# Nanobody substitutions against a bacterial PilZ domain-containing protein

Target, a bacterial PilZ domain-containing protein: MTKSRVLKRHHLIYYLEVFDLETNGLLGHLVDITTRGIKLVSKERLPLNKTFILKLMLPEGYFQEKEIHFEGKSLWSSNDINPDFFDTGFEVTSLSLEERKILRKLIEQIGFND

Starting nanobody, numbered sequentially along its chain: EVQLVESGGGLVRAGGSLRLSCAASLRTSNYDIRTMGWFRQDPGKEREFVAAIYWRVGSTSYPDSVKGRFTISKDNARNAVYLQMNNLKPEDTAVYYCAVSDSYMLSAKYFDYWGQGTQVTVSS

Here is the predicted structure of the unmutated complex.
Amino acid sequence: MTKSRVLKRHHLIYYLEVFDLETNGLLGHLVDITTRGIKLVSKERLPLNKTFILKLMLPEGYFQEKEIHFEGKSLWSSNDINPDFFDTGFEVTSLSLEERKILRKLIEQIGFND
Amino acid sequence: EVQLVESGGGLVRAGGSLRLSCAASLRTSNYDIRTMGWFRQDPGKEREFVAAIYWRVGSTSYPDSVKGRFTISKDNARNAVYLQMNNLKPEDTAVYYCAVSDSYMLSAKYFDYWGQGTQVTVSS
């Protein structure tokens, strides 16, 4: 299954950490990303309808920046394919030009196809 | 096109307090302030992040070196921020700059407009 292969590669190769910038607490790991939204997986349920300033750690070797900060609002949550985990979808809002450039480069690097 | 005016610097003994102020003027500008912050700089060194407030959400960020001692706050009506600095130490001696950004990135290079700076000197 093409989608299954992309998810396996993503989980093995690009298991990027996402933190709450305000608290520096881990929110989860990136499973899907576009310039309009991200999906995280986490062991705990995240609050919904909350605006976070997200700190996404960037992969080494391709970025001068170690991390990117951007606003995201948690909109929905569901159980992950693994029942011990939760998926949380975020709406990405208010990207600056520089944030958008970095995020587009990341999307190209990690190669999600749906 | 954004003008920043800082005030409140000065000389203070270690253990003392100071309150810095910064007001941003955005007359004809459509610059979307997302972050206002304070940086400090010793001669010959890079600017060091000190405090930020995320304008729309109101939350704050601090490095460990000042957390618990410094507090940033805002006044939405004036596009202004204040830095309350308590329990000051000699290593806090620096020129303090107010800055604004249209992003949430906290490195100095992401801040587009800067004040002229105000000197803070902490003596033992």
């Amino acid at each position: 299954m093409t989608k299954s292969r992309v998810l396996k590669r993503h989980h093995l190769i690009y298991y990027l950490e996402v933190f709450d910038l305000e608290t520096n607490g881990l929110l989860g790991h990136l499973v899907d990303i576009t310039t309009r939204g991200i999906k995280l997986v986490s062991k705990e349920r995240l609050p919904l309808n909350k605006t976070f300033i997200l700190k996404l750690m960037l992969p080494e070797g391709y970025f001068q920046e170690k991390e990117i900060h951007f606003e995201g609002k948690s909109l929905w949550s569901s159980n992950d394919i693994n029942p011990d985990f939760f998926d949380t979808g975020f709406e990405v809002t208010s990207l600056s030009l520089e944030e958008r450039k970095i995020l587009r480069k990341l999307i190209e690097q990690i190669g999600f196809n749906d | 096109e954004v003008q920043l005016v800082e005030s409140g610097g000065g000389l203070v003994r270690a253990g003392g307090s100071l309150r810095l102020s910064c007001a941003a003027s955005l007359r004809t500008s459509n610059y979307d302030i997302r972050t206002m912050g304070w940086f400090r700089q010793d001669p010959g060194k890079e600017r060091e992040f000190v405090a930020a407030i995320y304008w729309r959400v109101g939350s704050t960020s601090y490095p460990d070196s000042v957390k618990g001692r410094f507090t940033i706050s805002k006044d939405n009506a004036r596009n202004a921020v204040y830095l309350q600095m308590n329990n000051l130490k000699p290593e806090d001696t620096a020129v303090y700059y107010c800055a604004v950004s249209d992003s949430y990135m906290l490195s100095a290079k992401y801040f587009d407009y800067w004040g002229q700076g105000t000197q803070v000197t902490v003596s033992s």

Every structure and binding verdict here comes from computation rather than experiment.

## Step 1: Thr60Asn and Ser103Glu

Are Thr60Asn and Ser103Glu likely to make the binder stickier? Prediction: no, likely less sticky, so the starting design remains the parent, the best design so far.

In CDR2, Thr60 has no lasting target contact, while Ser103 in CDR3 rests against target Glu99. A glutamate there could repel that acid, but the variant has no reliable pose and neither substitution can be singled out.

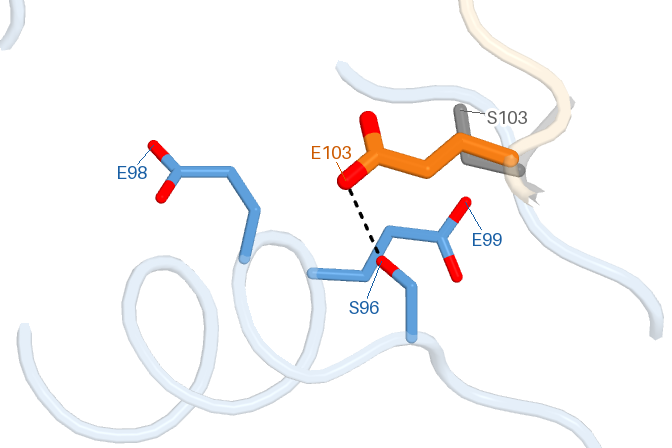
Ser103Glu near target Ser96, Glu98 and Glu99, with the old side chain gray, the new one orange and target residues blue. Only one of the repeated predictions is pictured each time, with dashes for its possible hydrogen bonds; the text goes by what most predictions agree on, which may be fewer bonds.

## Step 2: Ser59Lys

Does Ser59Lys improve binding? Prediction: no, it is neither better nor worse, and the parent stays.

Ser59 in CDR2 lies against target Glu22. Lysine keeps that contact and adds a hydrogen bond to Glu22's backbone, but forms no salt bridge. Losses elsewhere, including binder Tyr54's packing on target Ile53, may offset the gain.

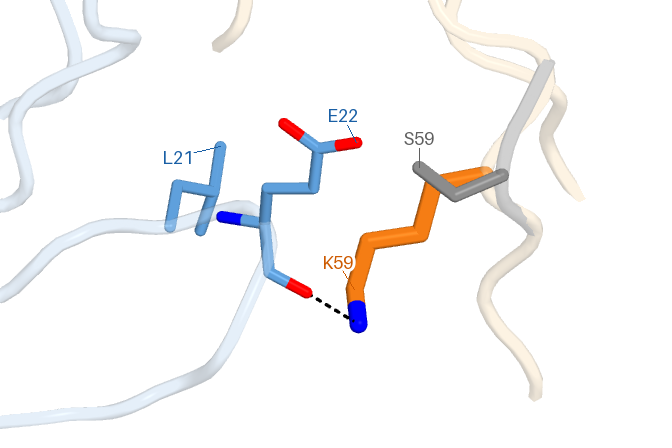
Ser59Lys with target Leu21 and Glu22, the old binder overlaid on the new pose.

## Step 3: Ser59His

Suppose we swap in Ser59His. Would that be an upgrade? Prediction: no, more of a wash, leaving the parent in place.

Histidine leans on target Glu22 just as serine does. The position seems to have room for a ring without gaining anything from this one.

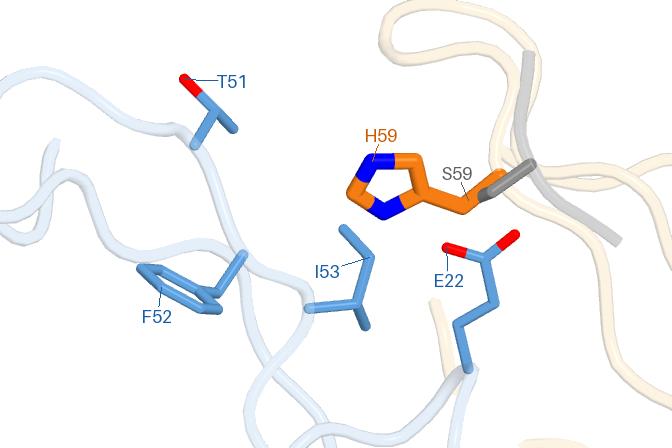
Ser59His with target Glu22, Thr51, Phe52 and Ile53.

## Step 4: Tyr104Ala

Is Tyr104Ala likely to make the binder stickier? Prediction: yes, likely much stickier, and it becomes the parent.

Tyr104 in CDR3 packs against target Ile53, His69, Phe70 and Glu71, and hydrogen-bonds to Glu71. Alanine keeps only the His69 packing and the backbone hydrogen bonds to His69 and Glu99.

Elsewhere, binder Val57 reaches target Glu71, Thr60 gains a backbone hydrogen bond to target Glu22, and Ser103 trades packing on target Glu99 for a hydrogen bond. The bulky ring may have been keeping the loops from settling, despite its own contacts.

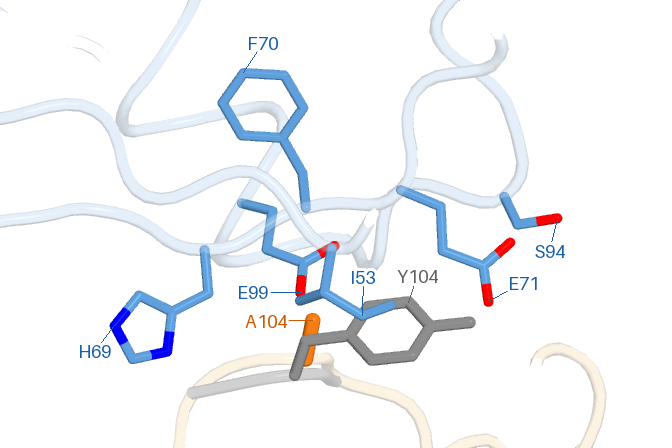
Tyr104Ala with target Ile53, His69, Phe70, Glu71, Ser94 and Glu99.

## Step 5: Leu106Arg

Does Leu106Arg represent an improvement? Prediction: no, binding is about the same, so the parent is kept.

Leu106 in CDR3 sits against target His69, and the longer arginine also reaches target Leu21. Its charge finds no partner, however, and binder Ser103 loses its hydrogen bond to target Glu99, perhaps cancelling the extra packing.

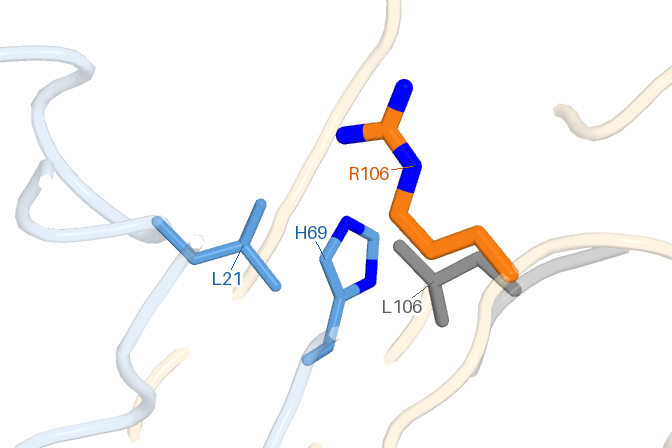
Leu106Arg with target Leu21 and His69.

## Step 6: Tyr54Ile and Ser59His

Would swapping in Tyr54Ile and Ser59His be an upgrade? Prediction: no, a large downgrade, and both are dropped.

In the parent, CDR2's Tyr54 covers target Leu21 and Ile53, and Ser59 hydrogen-bonds to target Glu22. The variant's placement is too uncertain to assign contacts. Ser59His was neutral in the earlier parent, so suspicion falls on the lost ring, though this pair cannot prove it.

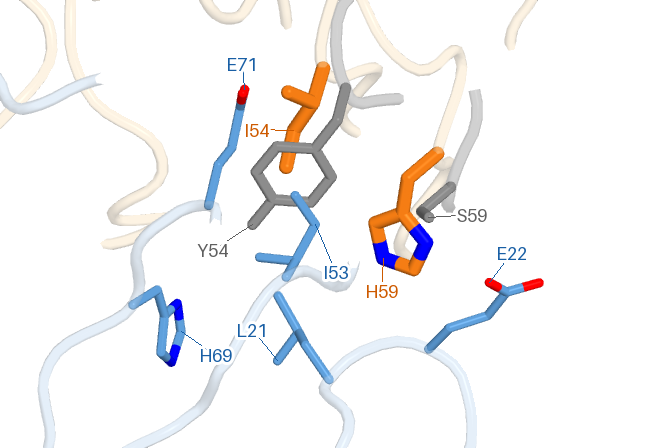
Tyr54Ile and Ser59His with target Leu21, Glu22, Ile53, His69 and Glu71.

## Step 7: Ser59Glu

Is Ser59Glu likely to make the binder stickier? Prediction: no, likely less sticky, and serine stays.

Glutamate still touches target Glu22, but gives up serine's hydrogen bond and brings negative charge close to target Asp20 and Glu22. Since lysine and histidine were tolerated earlier, repulsion is a likelier explanation than size.

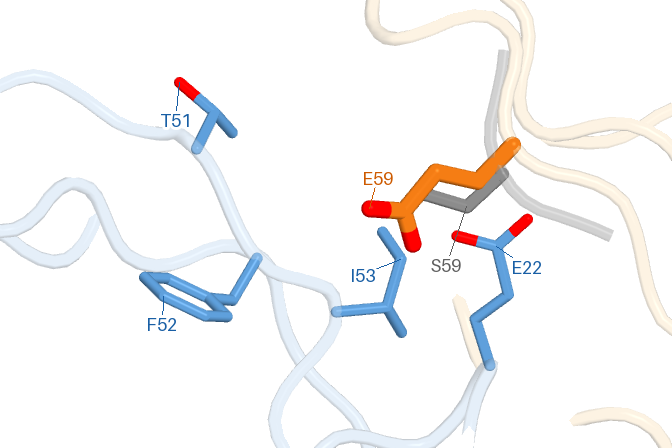
Ser59Glu with target Glu22, Thr51, Phe52 and Ile53.

## Step 8: Arg34Trp

Does the Arg34Trp variant bind better? Prediction: no, it is a major regression and is discarded.

Arg34 in CDR1 forms a salt bridge with target Glu99, lies against target Ser94 and hydrogen-bonds to its backbone. Tryptophan has neither the charge nor the flexibility, which may be why no dependable pose emerges.

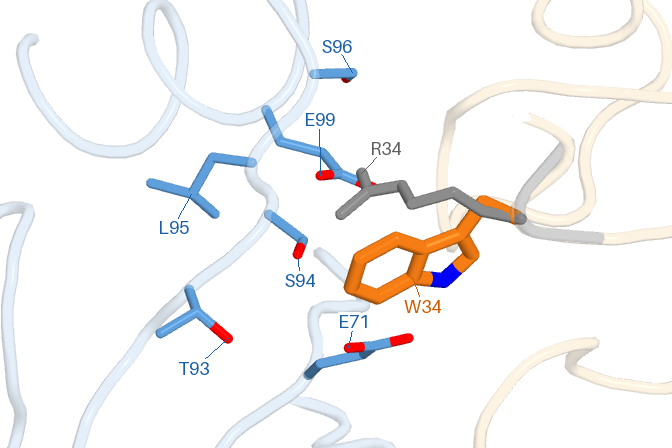
Arg34Trp, overlaid on the earlier design's pose, with target Glu71, Thr93, Ser94, Leu95, Ser96 and Glu99.

## Step 9: Arg34Gln and Tyr110Phe

Suppose we try Arg34Gln with Tyr110Phe. Is that an upgrade? Prediction: no, a steep downgrade, so the parent holds.

Glutamine only grazes target Glu71 and Ser94, losing arginine's salt bridge and hydrogen bond. In CDR3, Phe110 keeps tyrosine's packing on target Glu98 but lacks the hydroxyl that bonds to target Glu65. Both remove polar links to acids, and either could contribute.

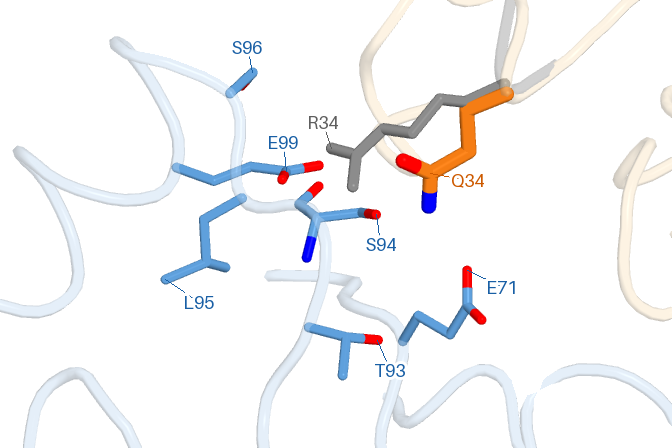
Arg34Gln with target Glu71, Thr93, Ser94, Leu95, Ser96 and Glu99.

## Step 10: Tyr54Phe and Asp102Pro

Are Tyr54Phe and Asp102Pro likely to make the binder stickier? Prediction: yes, likely stickier, and both enter the parent.

Phe54 covers target Leu21 and Ile53 as tyrosine does, and CDR3's Pro102, like aspartate, only brushes target Ser96. These unchanged contacts don't explain the gain. Phenylalanine may suit the greasy patch better, or proline may stiffen the loop while removing a charge near an acidic surface; the pair cannot tell us which.

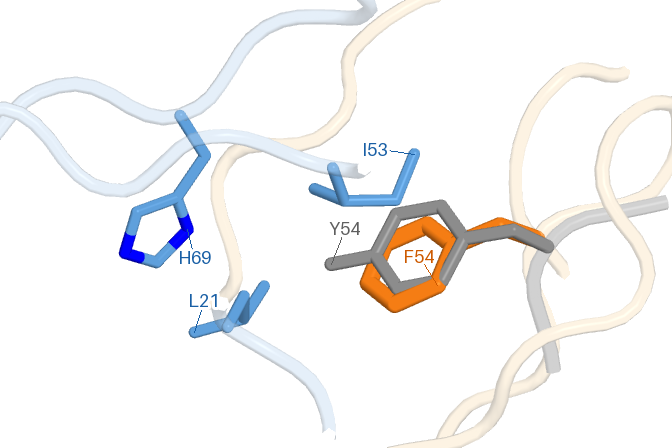
Tyr54Phe with target Leu21, Ile53 and His69.

## Step 11: Phe54Val

Is Phe54Val an improvement? Prediction: no, a large regression, so phenylalanine stays.

Valine touches target Ile53 but no longer reaches Leu21. Binder Leu106 picks up Leu21, yet the hydrogen bonds from Thr60 to target Glu22 and from Ser103 to target Glu99 disappear. This lone substitution suggests that position 54 needs a side chain broad enough to span both hydrophobic residues.

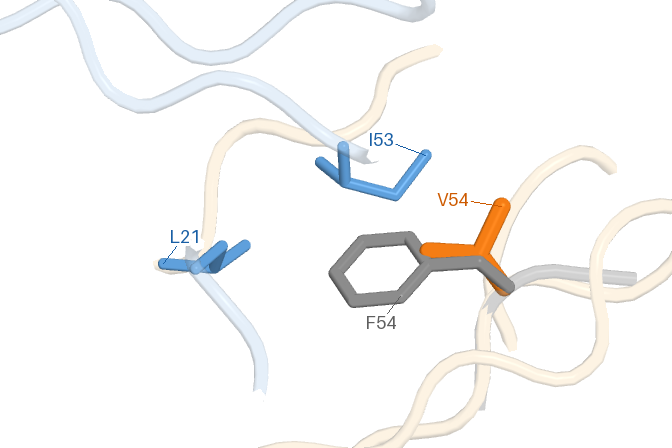
Phe54Val with target Leu21 and Ile53.

## Step 12: Arg34Thr and Arg56Leu

Would Arg34Thr plus Arg56Leu upgrade binding? Prediction: no, it is a severe downgrade, and both arginines are retained.

In this parent, Arg34 forms salt bridges with target Glu71 and Glu99, while Arg56 in CDR2 pairs with Glu71 and hydrogen-bonds to target Ser94. Threonine scarcely reaches Glu71, and leucine makes no stable contact. Losing the positive charge that complements these acids probably explains the drop, though each arginine's share is unknown.

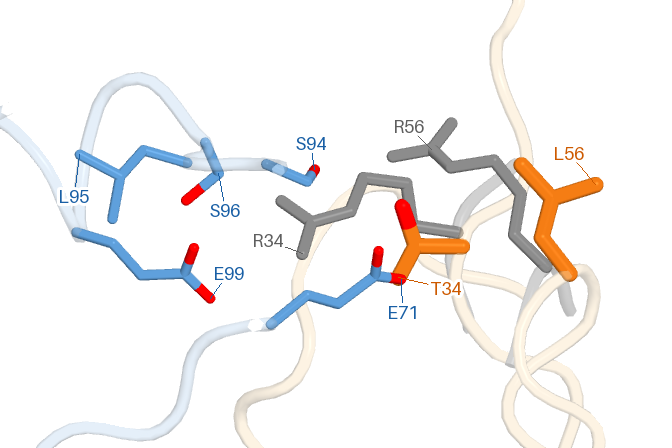
Arg34Thr and Arg56Leu with target Glu71, Ser94, Leu95, Ser96 and Glu99.

## Step 13: Ser59Phe and Tyr110Trp

Are Ser59Phe and Tyr110Trp likely to add stickiness? Prediction: no, the binder is likely less sticky, and neither is kept.

Phe59 extends its packing from target Glu22 to Thr51 and Phe52, and Trp110 from target Glu98 to Glu99 and Ile102. But position 110 loses its hydrogen bond to target Glu65, binder Arg34 loses its bridge to target Glu71, and the Thr60 and Ser103 hydrogen bonds go too. Broader packing apparently cannot repay those losses.

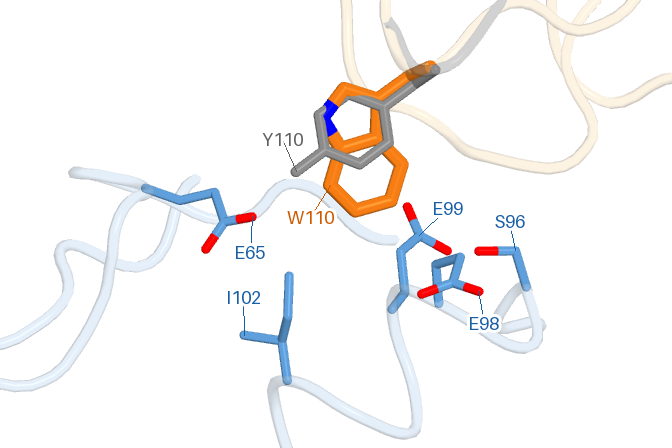
Tyr110Trp with target Glu65, Ser96, Glu98, Glu99 and Ile102.

## Step 14: Ser61Gly and Ser103Glu

Do Ser61Gly and Ser103Glu improve binding? Prediction: no, they mark a major regression, and the parent stands.

CDR2's position 61 only skims target Leu21 either way. Glu103 hydrogen-bonds to target Ser96 and touches Glu98, but replaces serine's bond to Glu99 with like charges side by side. Binder Tyr110 also loses its packing on target Glu98. Repulsion or crowding at 103 is plausible, although glycine could also loosen CDR2.

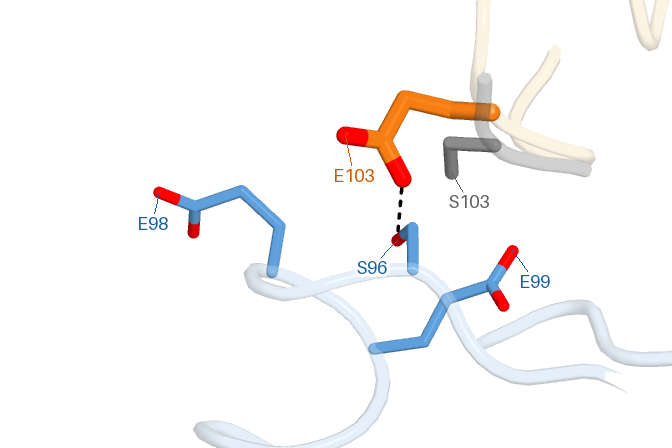
Ser103Glu with target Ser96, Glu98 and Glu99.

## Step 15: Leu106Phe and Tyr110Arg

Suppose we introduce Leu106Phe and Tyr110Arg. Is that an upgrade? Prediction: no, a big downgrade, so both are set aside.

Phe106 adds target Leu21 to its His69 contact. Arg110 still packs on target Glu98 and turns tyrosine's hydrogen bond with Glu65 into a salt bridge. Binder Ser59 gains a hydrogen bond to target Glu22 as Thr60 loses its own. These mostly favorable-looking contacts don't account for the decline.

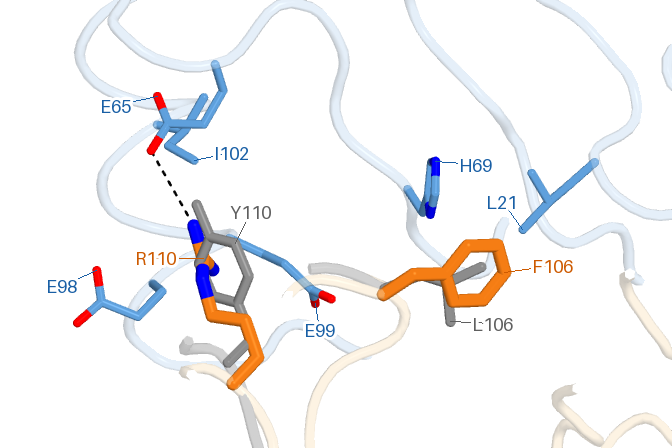
Leu106Phe and Tyr110Arg with target Leu21, Glu65, His69, Glu98, Glu99 and Ile102.

## Step 16: Phe54Glu and Met105Val

Are Phe54Glu and Met105Val likely to make the binder stickier? Prediction: no, likely far less sticky, leaving the parent unchanged.

In the parent, Phe54 covers target Leu21 and Ile53, and CDR3's Met105 lies along target Ile68 and His69. The variant cannot be placed with confidence. Glutamate would put charge on a hydrophobic patch and valine has less reach than methionine, so either could be responsible.

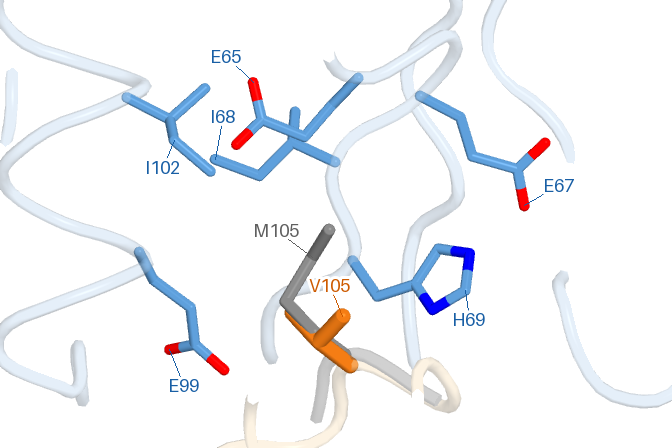
Met105Val, overlaid on the earlier design's pose, with target Glu65, Glu67, Ile68, His69, Glu99 and Ile102.

## Step 17: Ser103Arg

Does Ser103Arg represent an improvement? Prediction: no, a large regression, and it is not carried forward.

Arginine presses against target Glu98 and Glu99 without forming a salt bridge, and serine's hydrogen bond to Glu99 is gone. Binder Ala104 loses its backbone bond to Glu99, Leu106 shifts from target His69 to Leu21, and Thr60 lets go of target Glu22. Despite the complementary charge, the long side chain seems to push CDR3 out of position.

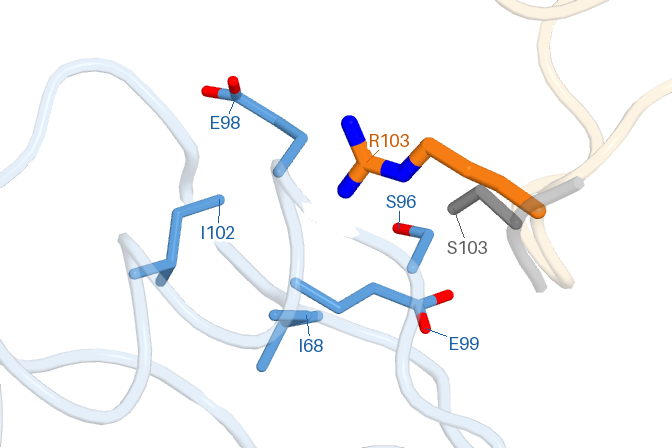
Ser103Arg with target Ile68, Ser96, Glu98, Glu99 and Ile102.

## Step 18: Phe54Ile and Ser61Lys

Would swapping in Phe54Ile and Ser61Lys be an upgrade? Prediction: no, a sharp downgrade, and the parent remains.

Ile54 keeps target Ile53 but loses Leu21, while Lys61 packs on Leu21 and hydrogen-bonds to its backbone, going well beyond serine's light touch. Binder Arg34's bridge to target Glu71 disappears, as do the Thr60 and Ser103 hydrogen bonds. The resemblance to Phe54Val points toward the missing ring, though lysine's effect is not isolated.

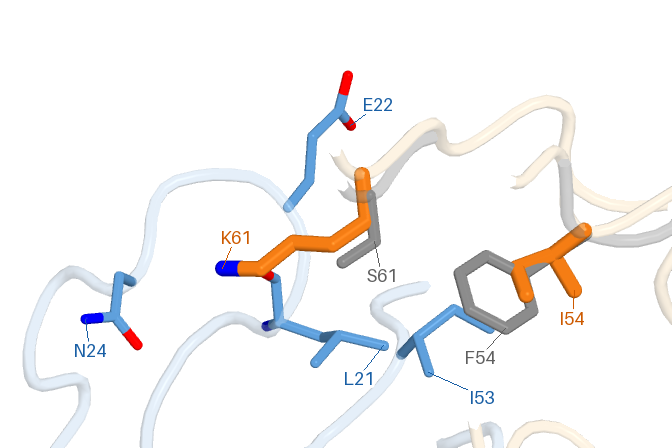
Phe54Ile and Ser61Lys with target Leu21, Glu22, Asn24 and Ile53.

## Step 19: Ser103Gly

Is Ser103Gly likely to make the binder stickier? Prediction: yes, likely stickier, and it becomes the parent.

Glycine gives up serine's hydrogen bond to target Glu99 and only grazes Ser96 and Glu99. Binder Arg34 loses its bridge to Glu99 too, while Met105 now packs against that residue. The contacts alone don't explain the gain, but extra room or backbone freedom may help CDR3 settle, consistent with the poor showing of variants carrying arginine or glutamate here.

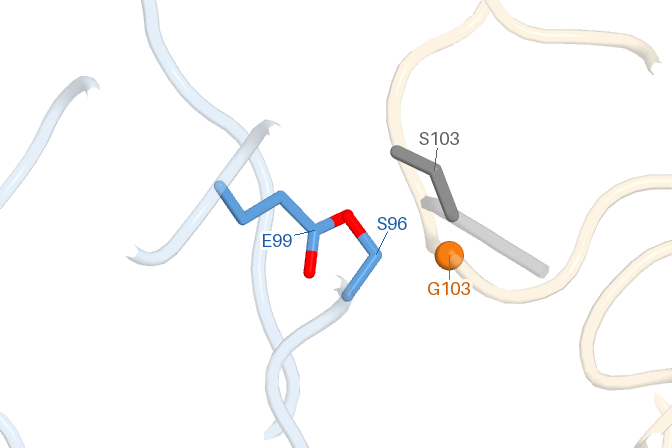
Ser103Gly with target Ser96 and Glu99.

## The resulting design

The best design carries Tyr54Phe, Asp102Pro, Ser103Gly and Tyr104Ala. It is predicted to bind far better than the start, with a confidently modelled interface.

Final sequence: EVQLVESGGGLVRAGGSLRLSCAASLRTSNYDIRTMGWFRQDPGKEREFVAAIFWRVGSTSYPDSVKGRFTISKDNARNAVYLQMNNLKPEDTAVYYCAVSPGAMLSAKYFDYWGQGTQVTVSS

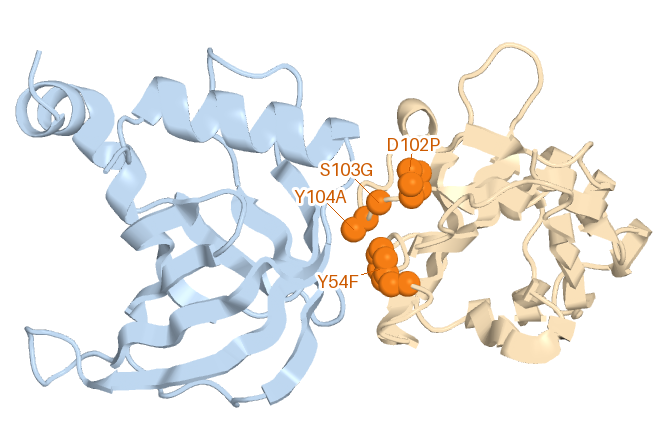
The final complex, with the target pale blue, the binder pale orange and side chains that differ from the start as orange spheres.

## What this target wants

The predictions favor a compact stretch of CDR3: glycine at 103 and alanine at 104, whose backbone hydrogen-bonds to target His69 and Glu99. Beside them, binder Met105 and Leu106 supply hydrophobic packing around target His69, though arginine is tolerated at 106. Pro102 belongs to the best design, but its own contribution is unresolved.

In CDR2, they favor an aromatic ring at 54 spanning target Leu21 and Ile53. Binder Val57 packs on target Thr51, Ile53 and Glu71, and Thr60 makes a backbone hydrogen bond to target Glu22, a link missing from many of the poorer variants.

Against the target's acids, they favor keeping binder Arg34, which ends up paired with target Glu71 and bonded to Ser94, and Tyr110, which bonds to target Glu65 and packs on Glu98. Binder Lys109 also forms a salt bridge with Glu65, but was never varied.

They disfavor short aliphatic side chains at 54, an acid at 59, bulky or charged residues at 103, tyrosine at 104 and loss of the arginine at 34. Extra contacts alone are a poor guide here: both single substitutions that improve predicted binding make a side chain smaller.